A phenylalanine on a loop sat at the center of this binding site, surrounded by residues from both chains of an antibody Fv. The target was a DUF1905 domain-containing protein from Actinomycetes. Every structure and binding effect here was computed, and none was measured.

The target's sequence was: MPFHATLVRRPGPGGWVFAPVPGSHAPEVAGPFGRVPVTATVDGHTWATSVWRDREAGWLLPVPARVRRGKDDGDTVIAEVAVDPGRL

The Fv began as: VH: QVQLVQSGAEVKKPGASVKVSCKASGYTSTEDAINWMRQAPGQGLEWMGWITLMFGIIKYADKFQGRVTFTLDTSISTAYMELSRLRSDDTAVYYCARTDYQKGAINYWGQGTLVTVSS VL: DVVMTQSPLSLPVTLGQPASISCRSSQSLLVYKIVNFLHWYLQKPGQSPQLLIYKYSNRASGVPDRFSGSGSGTDFTLKISRVEAEDVGVYYCMQTLHEPFTFGQGTKLEIK

Structure prediction before any mutation:
Amino acid sequence: MPFHATLVRRPGPGGWVFAPVPGSHAPEVAGPFGRVPVTATVDGHTWATSVWRDREAGWLLPVPARVRRGKDDGDTVIAEVAVDPGRL
Amino acid sequence: QVQLVQSGAEVKKPGASVKVSCKASGYTSTEDAINWMRQAPGQGLEWMGWITLMFGIIKYADKFQGRVTFTLDTSISTAYMELSRLRSDDTAVYYCARTDYQKGAINYWGQGTLVTVSS
Amino acid sequence: DVVMTQSPLSLPVTLGQPASISCRSSQSLLVYKIVNFLHWYLQKPGQSPQLLIYKYSNRASGVPDRFSGSGSGTDFTLKISRVEAEDVGVYYCMQTLHEPFTFGQGTKLEIK
């Protein structure tokens, strides 16, 4: 089920950009290290990655520059995540 | 293979702080996470927390929250653990080790750093 | 916190004989009905821990096939089919599913 997300650039090495994942669209159970492998789709681009549970920010999907195609902090994307338990 | 090389042994007094370094040697990526563990003399292992290199996610075991800080200097491929307000029961060998996400486990341990806290 | 309980804590073994170490967790380590995040480490005298078994039953690279792991959920076992002198050390189980990640107390294996 797709959802809209407003991209957020987080502090830290690399300055990565994330799509916050609403709880209704997030994994029910965190995997080891708070990570769950997913197949993600953002604005029609599909790739294998992971979502990460952050204590304060909730679930986060890192969105690489090649997928964002110029979108950055504050821009809206259409996203979808599907848990891939075979990569646990 | 990546090797982790830690800073040398330290002797500290109660109330002081210690900062242990953990340098990745050889050709390394900044994509993984570094875990910190400790082992008091003659005792078992205790996980203290971890820091991701790229995503800015840091997790401290609740026992150490407020006393421990993990930092990174990616320009020299080095992680740091600083433990403050030291007590005699903080005497331990401190280890860094990388997360292996494919295995879901901690792997590739540094050689350990003995920190002795005595008056 | 998830408590990891190892048995026995001291394990004297005759060379060439089998050895078995039990690890019990206070919470299930099974995710999606398929994967248990329970791992085994060996710490040889004077060395850092080394990974032996990950995800309860998978041998890490370079680990001899005399080491095997089994179990599910809360009960796990490490077996050594024939103990060799190089197997001496302290064995730890560890879980990486529930924060804080926790180790068992350790099992000291020695040759008697």

Numbering runs sequentially along each chain. I'll label antibody residues VH or VL, so unlabeled residues belong to the target. At the start, F33 lay against VH W50, VH T99, VH Y101, VH I106, VL T96 and VL F101. CDR-H2 covered W16, F18, W52 and P62, while CDR-L1 reached L88. Each mutant was made from the best design so far, the parent sequence.

We began with VH Q102E, at a CDR-H3 glutamine with no lasting target contact. Predicted binding was improved, and the edit was kept. The Fv shifted, and the glutamate formed salt bridges with R35 and R87, which suggested that a negative charge suited these arginines better than a neutral amide.

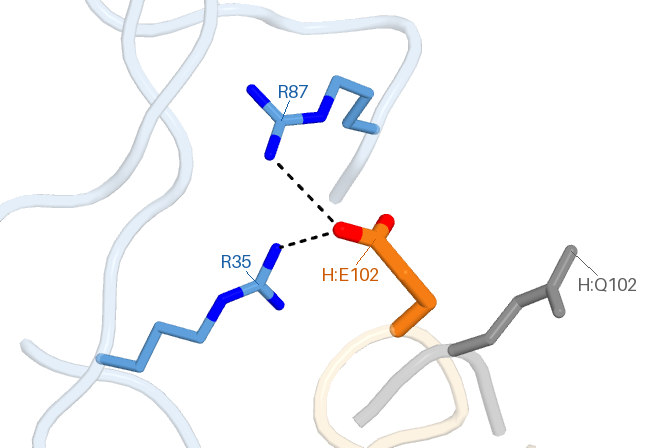
VH Q102E is shown with R35 and R87, with the old side chain gray, the new one orange and target residues blue. Each close-up shows one of several predicted models, with close polar atoms joined by dashes; the text counts only contacts that most of the models share.

VH Y101L + VH G104T + VL K55V replaced a tyrosine lying against F33, R35 and W52, a glycine grazing P32 and F33, and a lysine hydrogen-bonded to the L88 backbone. Predicted affinity fell steeply. In a shifted pose, the leucine kept only R35, the threonine met P32, and the valine had no partner. Losing the aromatic ring was one plausible cause among several.

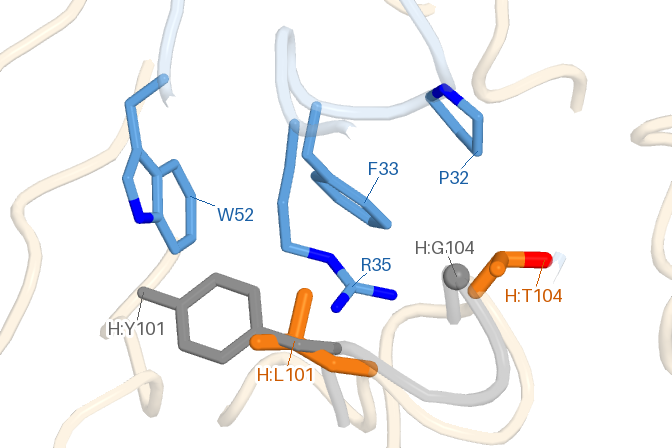
VH Y101L + VH G104T is shown with P32, F33, R35 and W52.

VL I34R changed a CDR-L1 isoleucine that had no regular partner on the target. Predicted binding was essentially unchanged, so the parent sequence stood. The arginine hydrogen-bonded to the P85 backbone, perhaps gaining little over its bonds to water.

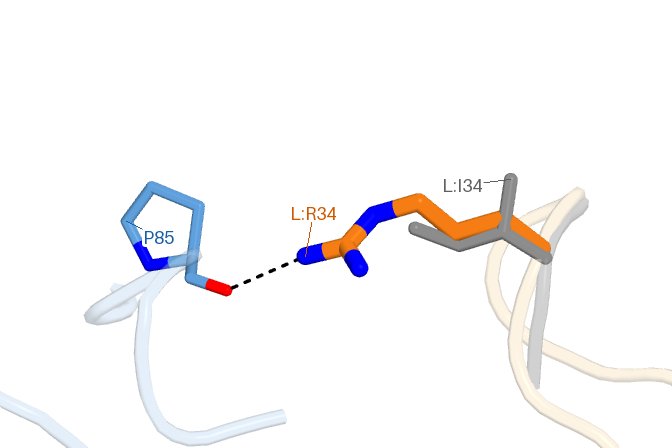
VL I34R is shown with P85.

In VH A105Y, the original CDR-H3 alanine just brushed F33. This edit was predicted to diminish binding greatly. The tyrosine found no stable contact, the Fv moved, and VH Y101 came off F33. There was probably no room for a ring.

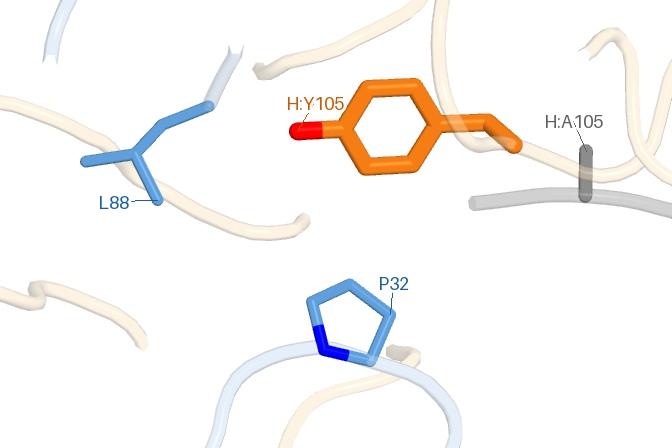
VH A105Y is shown with P32 and L88.

Next came VH D32S + VH F55Y + VH I57L. The aspartate had no persistent contact, while in CDR-H2 the phenylalanine rested on F18 and W52 and the isoleucine skimmed D54. Predicted affinity rose, and this mutant became the parent sequence. As the pose adjusted, the tyrosine spanned W16, F18, W52 and P62, the leucine reached W52, and the serine stayed unengaged. VH E31 also picked up R35, S50 and W52. Fuller coverage of the aromatic patch may have helped, although no edit was tested alone.

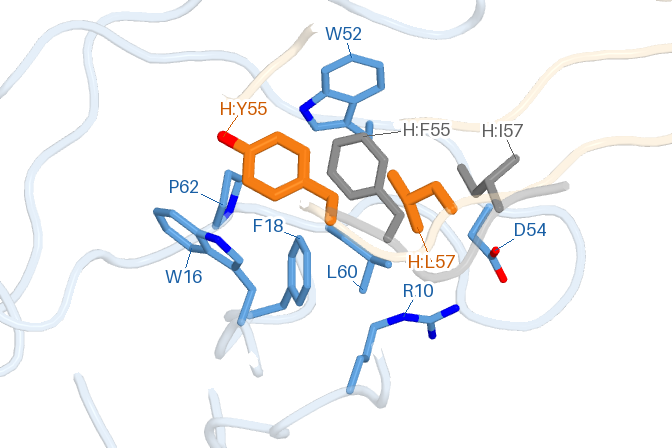
VH F55Y + VH I57L is shown with W16, F18, W52, D54 and P62.

VH M54K altered a CDR-H2 methionine in glancing contact with P13, G14 and W16. Predicted affinity held about level, and the edit was left behind. The lysine lay against W16 and bonded to it through its own backbone, but VH T30 lost W16 and VH E31 lost R35 and S50, possibly an even trade.

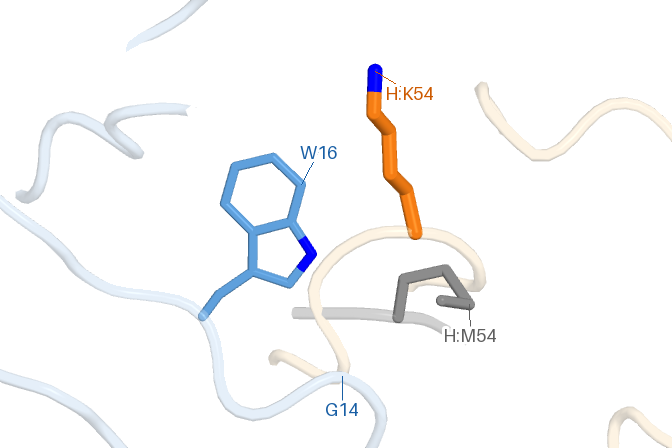
VH M54K is shown with G14 and W16.

Farther along that loop, VH K59Y replaced a lysine hydrogen-bonded to the R53 backbone. It made no real difference to predicted binding and was not kept. The tyrosine settled against R55, and that pairing of ring and arginine may have compensated for the missing bond.

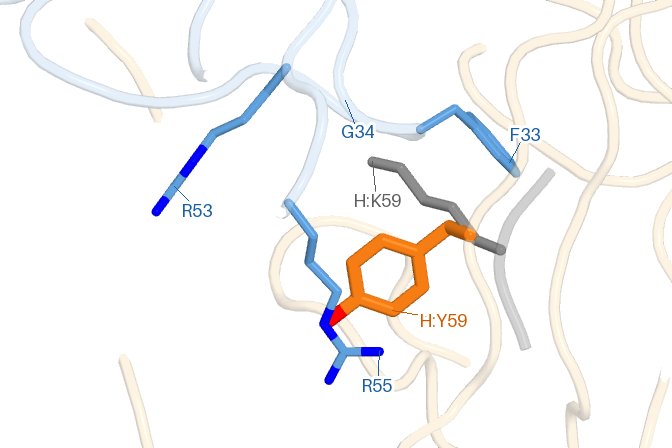
VH K59Y is shown with F33, G34, R53 and R55.

VH Y55V + VH T99H + VH Y101V changed the tyrosine covering the aromatic patch, a threonine against F33, and the tyrosine touching F33, R35 and W52. Predicted binding was sharply reduced. The histidine retained F33, but VH V55 held only F18, and VH V101 scarcely reached R35. Valines were presumably too short to replace those broad rings, though the histidine could have contributed too.

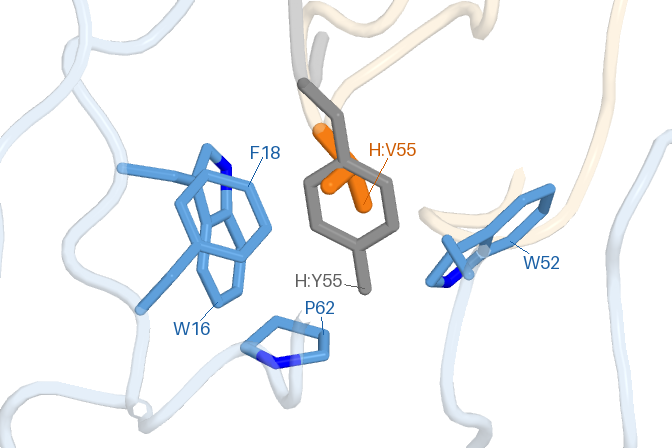
VH Y55V is shown with W16, F18, W52 and P62.

VH M54T + VH K59E + VL F37E involved the methionine near W16, the lysine bonded to R53, and a CDR-L1 phenylalanine resting on P32. Together they were predicted to diminish binding. The threonine engaged W16, and VH E59 formed a salt bridge with R55 but sat close to the negative D54. VL E37 stayed against P32. Repulsion, or a charge placed on nonpolar proline, could have outweighed the gains.

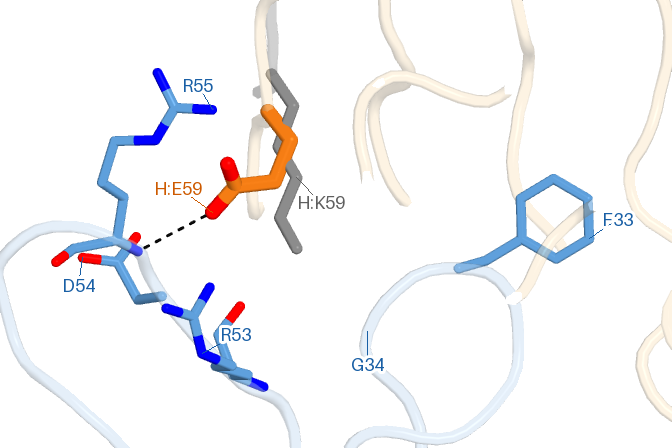
VH K59E is shown with R53, D54 and R55.

Before VH T30L + VL L97M + VL E99W, the CDR-H1 threonine touched W16, and in CDR-L3 the leucine touched G31 and the glutamate paired with R55. Predicted affinity fell a long way. The new leucine lost its hold, the methionine only skimmed V29 through P32, and the tryptophan lay against F33, G34 and R53. Its added surface apparently did not repay the lost packing and salt bridge.

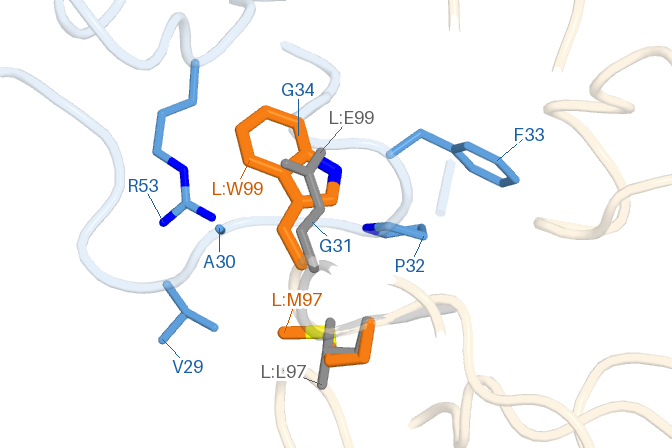
VL L97M + VL E99W is shown with V29 through G34 and R53.

VH Y55N + VH K59E + VH G104F revisited the tyrosine on the aromatic patch, the lysine at R53, and the glycine beside P32 and F33. The result was a large reduction in predicted binding. The asparagine kept only F18, while the glutamate paired with R55 and the phenylalanine reached P32, P37 and L88. Both the missing tyrosine and the bulk in CDR-H3 were plausible causes.

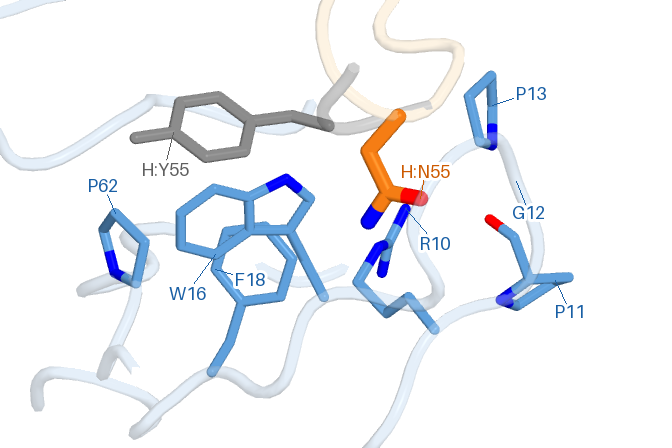
VH Y55N is shown with P13, W16, F18 and P62.

VH G104L then changed only that glycine, with its faint contact to P32 and F33. Predicted affinity fell. The leucine reached L88, but VH T30 left W16 and VL E99 lost its salt bridge with R55. The loop probably benefited from glycine's small size or backbone freedom.

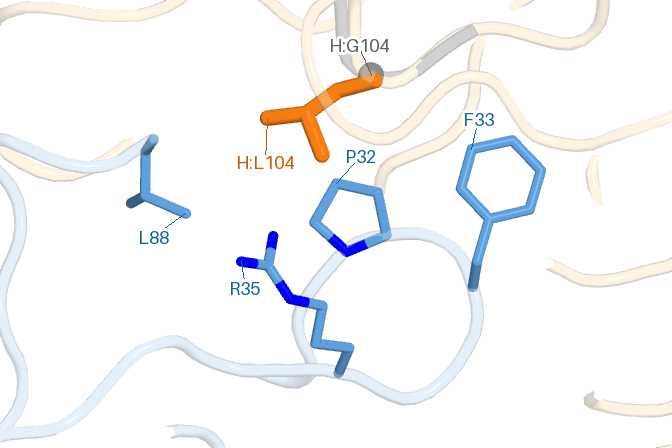
VH G104L is shown with P32, F33, R35 and L88.

VH N35S + VL L97S + VL E99W replaced an asparagine at the edge of F33, the leucine on G31, and the glutamate paired with R55. Predicted binding was reduced. VH S35 still brushed F33, but neither new VL residue held the target, and VL T96 let go of F33. A loosened CDR-L3 seemed the likeliest explanation.

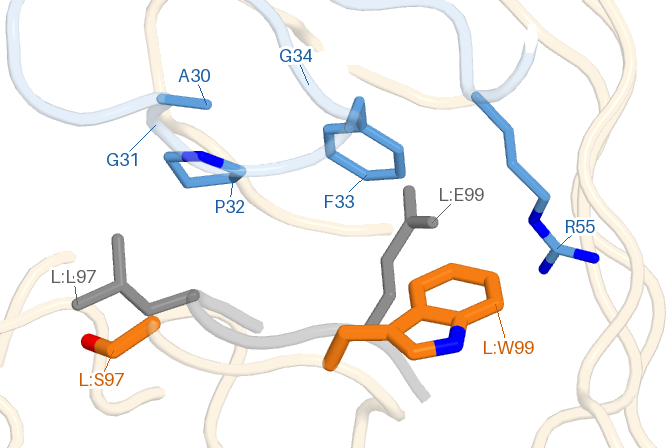
VL L97S + VL E99W is shown with A30 through G34 and R55.

With VL L97F, the leucine on G31 was edited alone. Predicted affinity hardly moved, and the parent sequence was retained. The ring met V29, suggesting that another hydrophobic side chain could serve here. The VL E99 salt bridge and the backbone bond from VL T96 to F33 both disappeared without evident net cost.

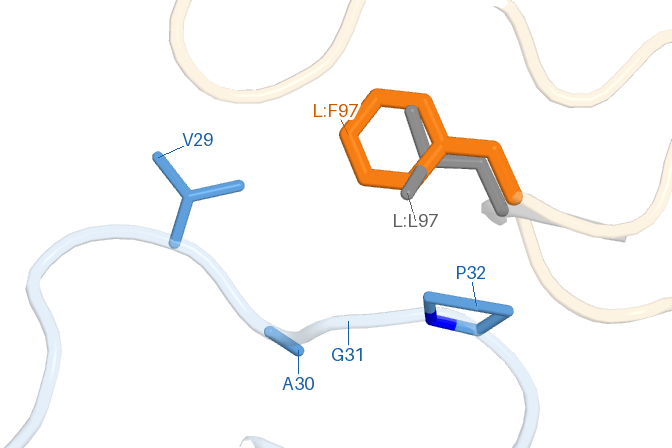
VL L97F is shown with V29, A30, G31 and P32.

Next door, VL T96I replaced the threonine that lay against F33 and made that backbone bond. The edit was predicted to diminish binding severely. Isoleucine touched P32 and F33 but lacked the bond. Since the previous mutant had tolerated that loss, the contacts did not fully explain this result. Threonine's smaller size or its hydroxyl may have mattered.

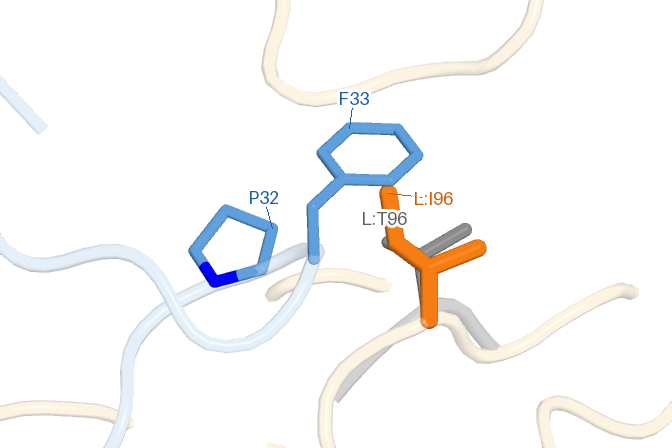
VL T96I is shown with P32 and F33.

VH T52E + VL I34R + VL F101P changed a CDR-H2 threonine on W52, the unengaged CDR-L1 isoleucine, and a CDR-L3 phenylalanine on F33. The combination was predicted to boost binding and was carried forward. The glutamate kept W52, the proline kept F33, and the arginine again bonded to the P85 backbone, while VH M54 regained W16. The arginine alone had been neutral in an earlier parent sequence, and the contacts did not reveal which edit helped.

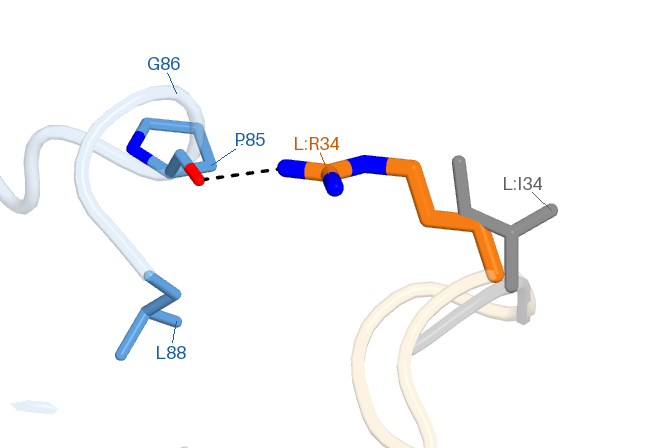
VL I34R is shown with P85, G86 and L88.

That mutant was the best overall, carrying VH D32S + VH T52E + VH F55Y + VH I57L + VH Q102E + VL I34R + VL F101P. Its predicted binding was greatly improved over the start, and its interface was modelled with confidence.

Its sequence was: VH: QVQLVQSGAEVKKPGASVKVSCKASGYTSTESAINWMRQAPGQGLEWMGWIELMYGLIKYADKFQGRVTFTLDTSISTAYMELSRLRSDDTAVYYCARTDYEKGAINYWGQGTLVTVSS VL: DVVMTQSPLSLPVTLGQPASISCRSSQSLLVYKRVNFLHWYLQKPGQSPQLLIYKYSNRASGVPDRFSGSGSGTDFTLKISRVEAEDVGVYYCMQTLHEPPTFGQGTKLEIK

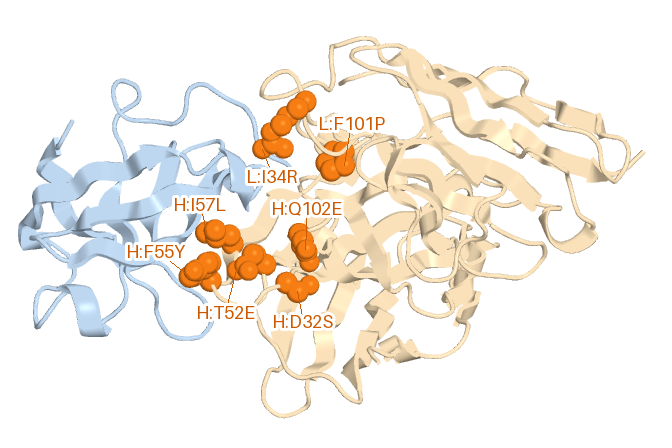
The whole final complex is shown with the target pale blue, the Fv pale orange and side chains that differ from the start as orange spheres.

So what did this target want? The predictions favored a close fit around F33, built from VH W50, VH T99, VH I106 and VL T96, with proline acceptable at VL 101. They favored broad aromatic side chains at VH 55, over W16, F18, W52 and P62, and at VH 101, against R35 and W52, although those positions were only edited in combinations. Hydrophobic packing from VH L57, VL Y32, VL F37 and a leucine or phenylalanine at VL 97 extended the interface.

Around that core, the favored design used VH K59, VL R34 and VL K55 to hydrogen-bond to the target backbone, and VH D62 to pair with R55. Glutamate at VH 102 improved predicted binding on its own, though its salt bridges were not among the final contacts.

The predictions argued most directly against leucine at VH 104, tyrosine at VH 105 and isoleucine at VL 96. Less directly, they disfavored shrinking VH Y55 or VH Y101, glutamate at VH 59, and tryptophan at VL 99. Overall, they favored keeping broad rings on the aromatic patch and leaving the small residues beside F33 small.